The target was the Chromosomal replication initiator DnaA C-terminal domain-containing protein from Bradyrhizobium.

Target sequence: MSGTIEAPGGRLGSIISELAQWASPDLINLSHAIIEMVERRGSAKQPSLKQIKEAVAAVAGVSVEDLSSERRDRDVKRPRKVAMALCKHMTLAGYRRIGKAFERDLTAAQRACRQLEPLIAFAGKTMSPDAAIGDWARLMLANYEHIVGAD

Starting minibinder: MSLFEEFEESYKDLFKDFIEKHPEEIKYLEKKAKKFKEADNEEGLDLLVINFAAKYVLFKRENQ

This is the structural model for those sequences.
């Protein structure tokens, strides 16, 4: 188990020590996956948060204002979470900025996005790279209950 | 505190040989970190560090 790389202390050191245990192909694949995500989320063609809110509201049959409101019923809550998850998936925005777009704090945005990670993964296996936001939203809402569960 | 903040404090000394041999790697990280900072995206910043560290490990293996 001895590695050739001495690691510093702290969190950075722990990460280097762990990566030093990985086979080279796995490190290469990790780097490729990160770069793909960085380049996709930083694309000049990324939608705005407003565009995502508008598209999801339209598909869900609610107003854009409903997505930022205090309504907690299923007809608004699920579209709100879907819109937040799409903001994370399609843009560079961090959780604080996403939360602000929906009148929620960072923790609420983070929780919603993490809860919907399986639904994003499911939709990503189906969607083409150039699928419209509305197509993502429609698929995610249709499959929400059996992948995420009841609220 | 964050992984990225820890990286910023130490990277010049810790990865000196890697940065000298492959300056494009730190340039990529710096360019994208600026975008993630402007977007207030700490997760993205941490991923950039993980990517850099993975490449550093590969570099050390090839230069041993």
């Amino acid at each position: 188990m001895s590695g050739t790389i001495e690691a510093p202390g702290g969190r950075l050191g722990s990460i280097i020590s762990e990566l030093a245990q990985w086979a080279s192909p796995d490190l290469i694949n990790l780097s490729h996956a990160i770069i793909e995500m960085v380049e996709r989320r930083g694309s000049a063609k990324q939608p705005s948060l407003k565009q995502i809110k508008e598209a999801v509201a339209a598909v869900a049959g609610v107003s854009v204002e409903d997505l930022s409101s205090e309504r907690r019923d299923r007809d608004v809550k699920r579209p709100r979470k879907v819109a937040m998850a799409l903001c994370k998936h399609m843009t560079l925005a961090g959780y604080r900025r996403i939360g602000k777009a929906f009148e929620r704090d960072l923790t609420a945005a983070q929780r919603a996005c993490r809860q919907l990670e399986p639904l994003i993964a499911f939709a990503g296996k189906t969607m083409s790279p150039d699928a419209a936001i509305g197509d993502w939203a429609r698929l995610m809402l249709a499959n929400y209950e059996h992948i995420v569960g009841a609220d | 505190m964050s992984l990225f903040e820890e990286f910023e404090e130490s990277y010049k000394d810790l990865f000196k040989d890697f940065i000298e041999k492959h300056p494009e790697e730190i340039k990529y990280l710096e360019k994208k970190a600026k975008k993630f900072k402007e977007a207030d995206n700490e997760e993205g910043l941490d991923l950039l560090v993980i990517n850099f560290a993975a490449k550093y490990v590969l570099f050390k293996r090839e230069n041993q």

All structures and effects on binding below are computed predictions, not measurements.

## Variant 1: p.Lys55Met

Lys55, in the binder's third helix, only grazed target Ser31 and Ile35. Once p.Lys55Met was introduced, predicted binding stayed much the same, so the starting design remained the reference, the design to build on and beat. Methionine just brushed Ser31, suggesting that neither side chain contributed much.

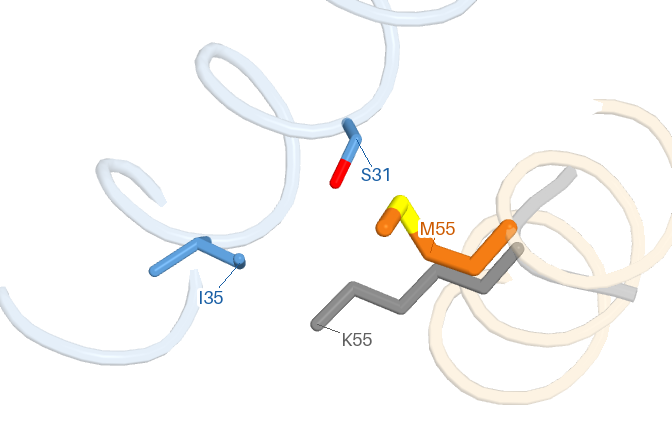
p.Lys55Met near target Ser31 and Ile35, with the old side chain gray, the new one orange and target residues blue. These views use one predicted model apiece and draw its polar contacts as dashes; the discussion ignores those that don't recur across predictions.

## Variant 2: p.Val57Leu

Binder Val57, also in helix 3, nestled against target Ile5, Leu19, Ala20 and Leu27. With p.Val57Leu, predicted affinity was neither gained nor lost, and valine stayed. Leucine held on to Leu19 and Ala20, apparently enough of this hydrophobic patch.

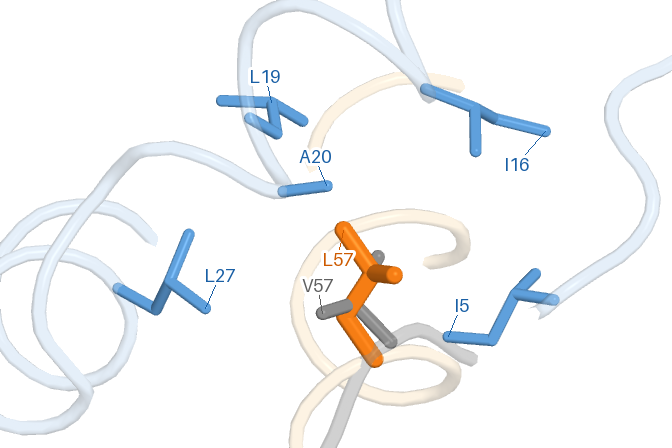
p.Val57Leu among target Ile5, Leu19, Ala20 and Leu27.

## Variant 3: p.Ile50Trp

Ile50, in binder helix 3, rested on target Ile15 and Ile34. The prediction marked p.Ile50Trp as strongly affinity-reducing, and it was dropped. The binder could no longer be placed reliably on the target, possibly because the bulky indole did not fit.

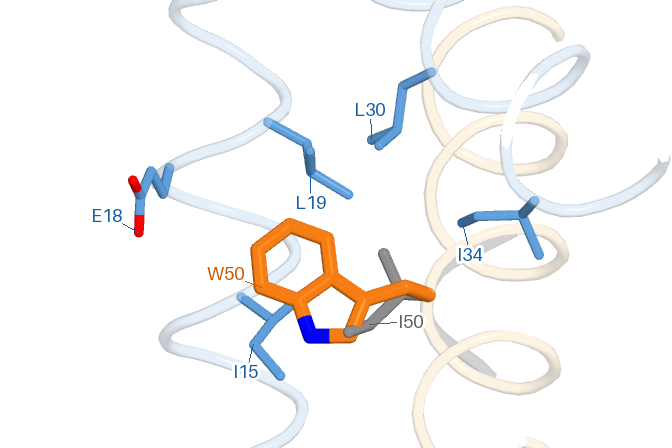
p.Ile50Trp laid onto the reference pose, near target Ile15, Leu19, Leu30 and Ile34.

## Variant 4: p.Leu58Asn

Leu58, in binder helix 3, touched target Ser24, Leu27 and Ile28. Modelled binding moved neither up nor down with p.Leu58Asn, so leucine remained. Asparagine still met Ser24 and Leu27, and its hydrogen bond to Ser24 may have offset losing Ile28.

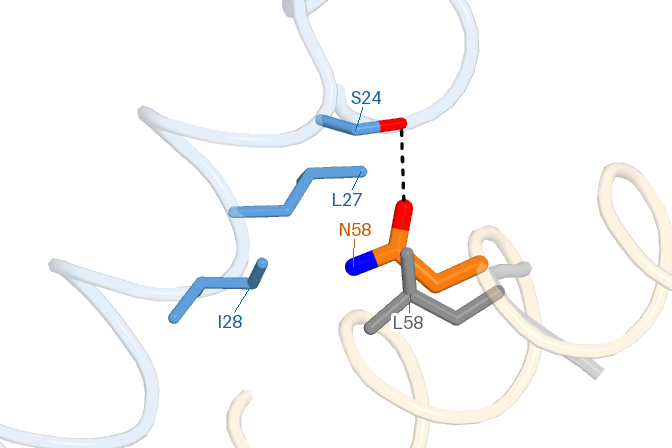
p.Leu58Asn beside target Ser24, Leu27 and Ile28.

## Variant 5: p.Ile50Asn

The mutation p.Ile50Asn put a polar side chain where binder Ile50 met target Ile15 and Ile34. Binding was predicted to fall sharply, and the variant was discarded. No dependable binding pose emerged. Burying an amide against hydrocarbon is costly, so, taken with the tryptophan result, this site probably needed both moderate size and hydrophobicity.

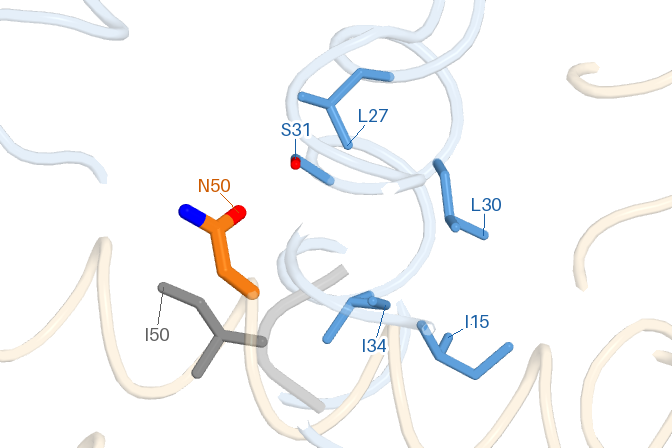
p.Ile50Asn among target Ile15, Leu30, Ser31 and Ile34.

## Variant 6: p.Asp40Glu

Asp40, in the loop between binder helices 2 and 3, formed a salt bridge with target Arg96. Once p.Asp40Glu was in place, computed binding persisted largely unaltered, and the reference stood. The longer glutamate found no stable partner, suggesting that the bridge was dispensable.

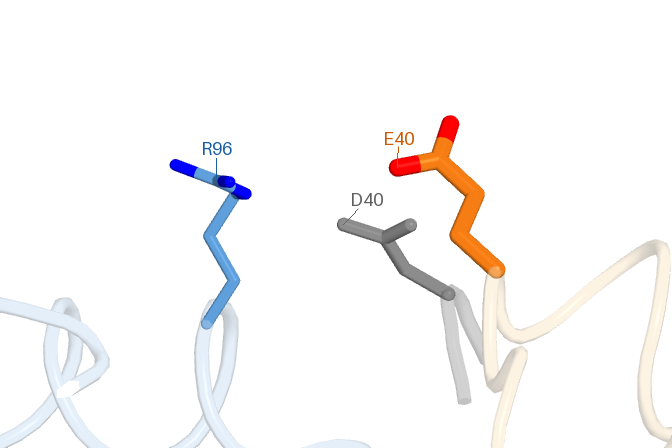
p.Asp40Glu near target Arg96.

## Variant 7: p.Lys32Tyr

Lys32, in binder helix 2, leaned on target Val38 and formed a salt bridge with Glu39. As a result of p.Lys32Tyr, predicted affinity was gained, and this variant became the reference.

Tyrosine lay against both Val38 and Glu39. Nearby, binder Tyr28 now pressed against Glu39, and binder Lys35 hydrogen-bonded to the backbone of target Gly42. A broad, rigid ring probably covered this stretch of target helix better than a flexible lysine, outweighing the lost charge pair.

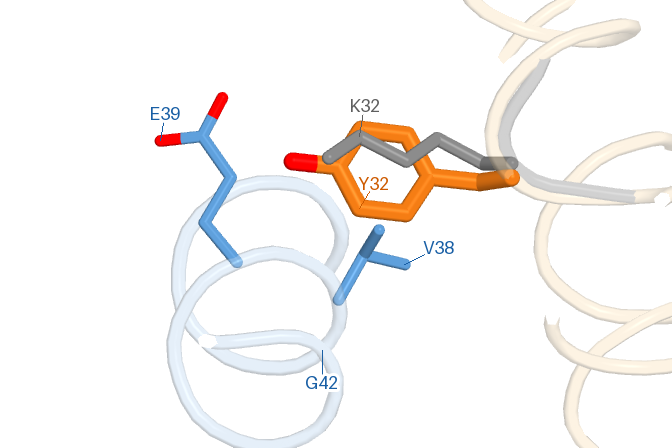
p.Lys32Tyr beside target Val38, Glu39 and Gly42.

## Variant 8: p.Leu58Phe

On the Tyr32 reference, p.Leu58Phe enlarged the binder residue facing target Ser24, Leu27 and Ile28. It was predicted to be affinity-neutral and was not kept. The ring touched Ser24 and Ile28 but lost Leu27, so extra bulk seemed only to rearrange the contact.

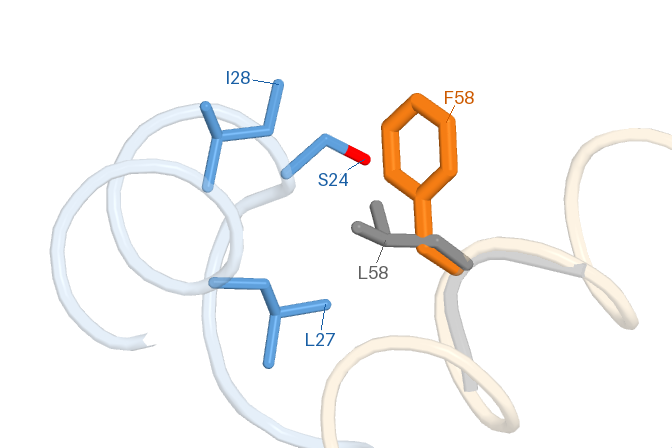
p.Leu58Phe with target Ser24, Leu27 and Ile28.

## Variant 9: p.Leu3Phe

Leu3, in binder helix 1, sat against target Arg11, Leu12 and Ile15. Expected binding took no clear direction with p.Leu3Phe, and leucine stayed. Phenylalanine kept the same partners. Binder Phe7 gained target Leu12 while other contacts slipped, including binder Ile50 on target Ile15, perhaps an even trade.

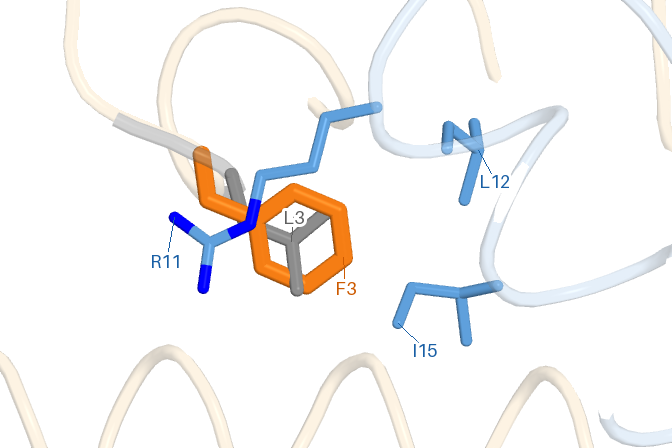
p.Leu3Phe beside target Arg11, Leu12 and Ile15.

## Variant 10: p.Glu6Arg

Glu6, in binder helix 1, lay along target Gly10, Arg11 and Leu12, hydrogen-bonding to the Arg11 and Leu12 backbone. Predicted binding after p.Glu6Arg looked unchanged, and glutamate remained. Arginine merely skimmed those residues, but a new salt bridge between binder Asp46 and target Arg11 may have compensated.

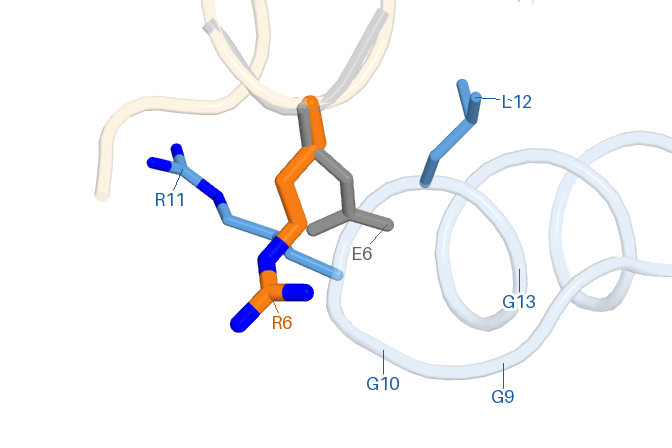
p.Glu6Arg along target Gly9 to Gly13.

## Variant 11: p.Leu14Ala

Leu14, in binder helix 1, touched target Pro8. Once p.Leu14Ala trimmed it, modelled binding held steady, and the reference stood. Alanine still reached Pro8, so a methyl group apparently sufficed beside this target loop.

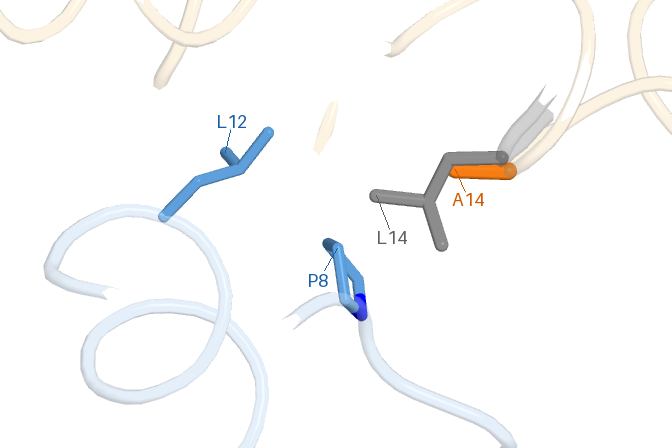
p.Leu14Ala near target Pro8 and Leu12.

## Variant 12: p.Lys35Val

Lys35, in binder helix 2, hydrogen-bonded to the target's Gly42 backbone and rested on Leu92. Computed affinity neither rose nor fell as a result of p.Lys35Val, which was set aside. Valine lost the bond and hardly reached Leu92, though a backbone hydrogen bond between binder Ala39 and target Gly94 possibly made up the difference.

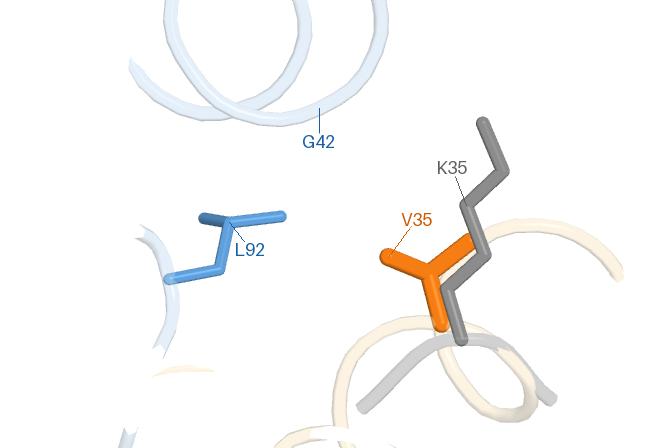
p.Lys35Val near target Gly42 and Leu92.

## Variant 13: p.Glu6Gln

The mutation p.Glu6Gln removed the charge from binder Glu6, beside target Gly10, Arg11 and Leu12. The prediction classed it as affinity-neutral, and it was not adopted. Glutamine hydrogen-bonded to the target backbone at Gly9, Arg11 and Leu12, and binder Asp46 again paired with Arg11. As with arginine, the negative charge appeared optional.

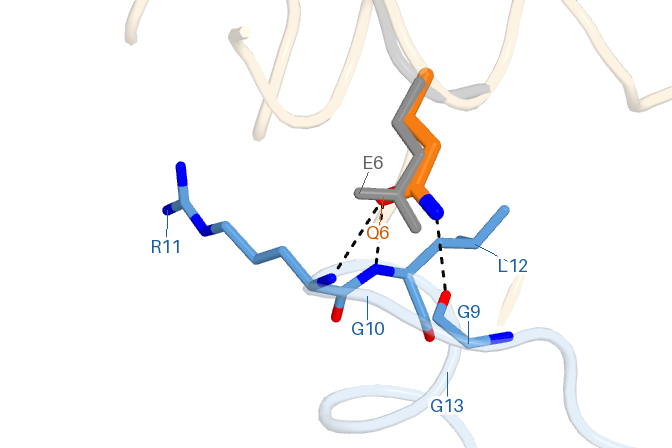
p.Glu6Gln along target Gly9 to Gly13.

## Variant 14: p.Asn41Asp

Binder loop residue Asn41 hydrogen-bonded to the backbone of target Leu92 and touched Ala93 and Gly94. With p.Asn41Asp, predicted binding moved upward, and the reference now carried both Tyr32 and Asp41.

Aspartate switched partners, forming salt bridges with target Arg41 and Arg97. Binder Tyr32 gained contact with target Gly42, and binder Phe36 with target Arg41, while binder Lys35 let go of Gly42 and Leu92. Since asparagine and aspartate are nearly the same size, the likely cause was charge drawing the loop toward the arginines.

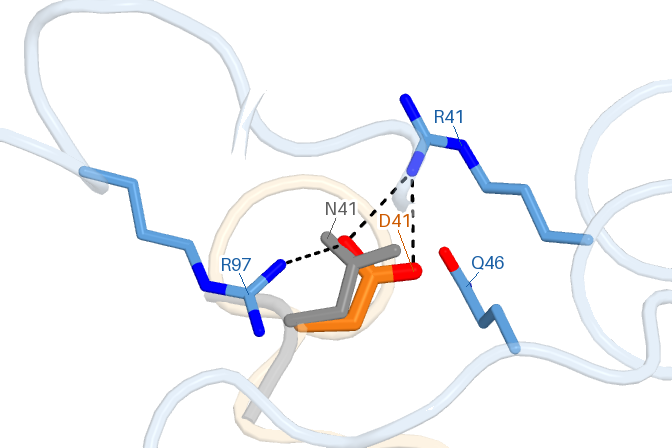
p.Asn41Asp near target Arg41, Gln46 and Arg97, with the old binder laid onto the new pose.

## Variant 15: p.Val57Ile

In this reference, binder Val57 contacted target Leu19, Ala20 and Leu27. Modelled binding after p.Val57Ile seemed unchanged, so valine stayed. Isoleucine kept those partners and added target Ile5. The patch apparently accepted valine, leucine and isoleucine about equally.

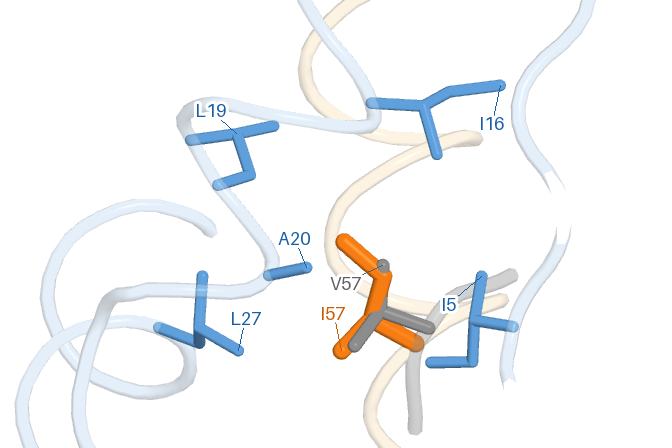
p.Val57Ile among target Ile5, Leu19, Ala20 and Leu27.

## Variant 16: p.Ala39Arg

Ala39, at the end of binder helix 2, hydrogen-bonded through its backbone to target Arg97. Once p.Ala39Arg was introduced, the predicted interaction was about as strong as before, and alanine remained. Arginine bonded to the backbone of target Arg41 and Ala44 and lay against Gln46. The cost of ordering a long side chain may have cancelled those gains.

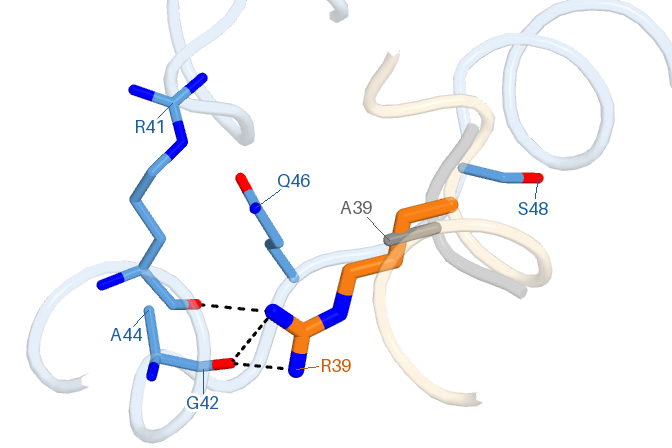
p.Ala39Arg near target Arg41, Ala44 and Gln46.

## Variant 17: p.Tyr28Lys

Tyr28, in binder helix 2, covered target Ile35 and Val38 and hydrogen-bonded to Glu39. The mutation p.Tyr28Lys brought no clear gain or loss in expected affinity and was not kept. Lysine made no lasting contact with the target, so the contacts did not explain this tolerance.

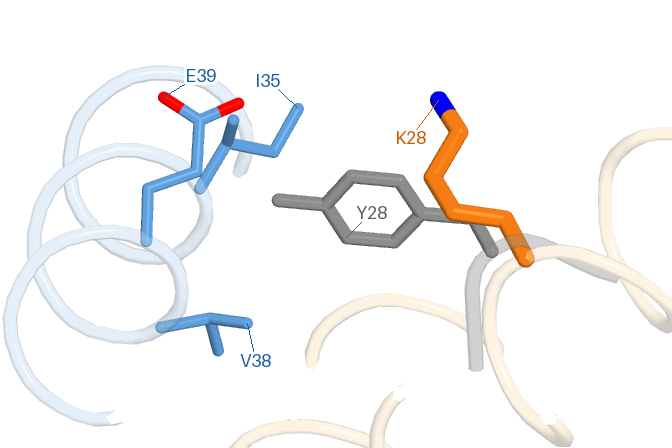
p.Tyr28Lys near target Ile35, Val38 and Glu39.

## Variant 18: p.Glu43Tyr

Glu43, early in binder helix 3, formed a salt bridge with target Arg41. The prediction for p.Glu43Tyr was affinity-neutral, and glutamate stayed. Tyrosine leaned on Arg41, while binder Phe36 reached target Gly42 and binder Leu47 reached target Val38. Added packing plausibly stood in for the charge pair.

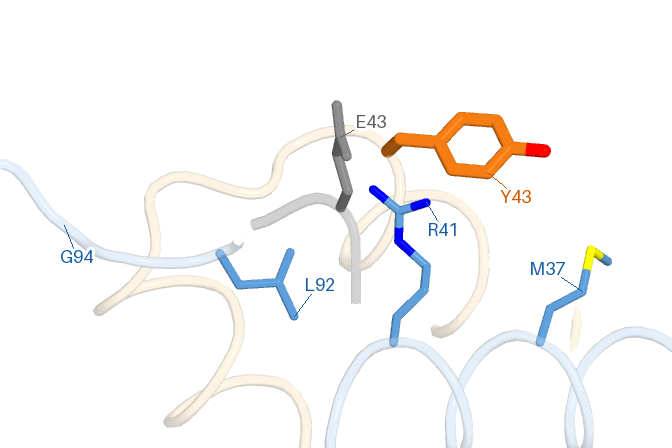
p.Glu43Tyr among target Met37, Arg41, Leu92 and Gly94.

## What the predictions favored

The best design combined p.Lys32Tyr and p.Asn41Asp and was predicted to bind far better than the start, with a confidently modelled interface.

Final sequence: MSLFEEFEESYKDLFKDFIEKHPEEIKYLEKYAKKFKEADDEEGLDLLVINFAAKYVLFKRENQ

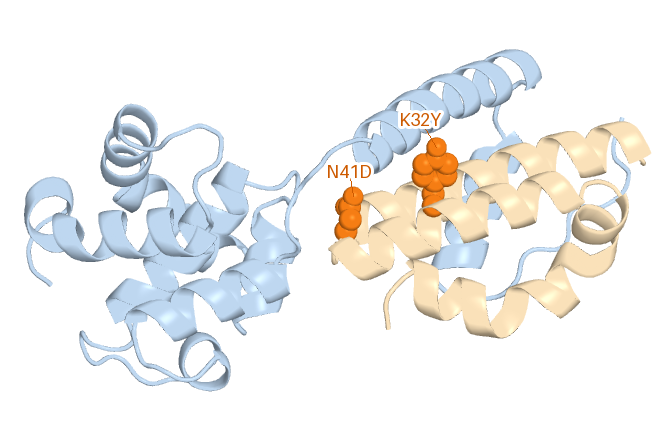
The final complex, with the target pale blue, the binder pale orange and the side chains from p.Lys32Tyr and p.Asn41Asp as orange spheres.

The predictions favored a medium-sized hydrophobic residue at binder position 50, against target Ile34; a tyrosine at 32, over target Val38 and Glu39; and a short acidic side chain at 41, facing target Arg41 and Arg97. Binder Glu42 and Glu43 extended that acidic patch to target Lys100 and Arg41, although the charge at 43 was replaceable.

Around them, binder Leu3 and Val57 met hydrophobic target surfaces and tolerated other nonpolar side chains. Binder Phe15, Phe36, Leu47 and Leu48 supplied further packing, and Asn51 and Arg61 supplied hydrogen bonds, but these were never mutated, so their importance remained untested. The mutations tried at binder positions 6, 14, 28, 35, 39, 40, 55 and 58 made little predicted difference, even when contacts came or went. What the predictions clearly disfavored was a very bulky or polar side chain at position 50.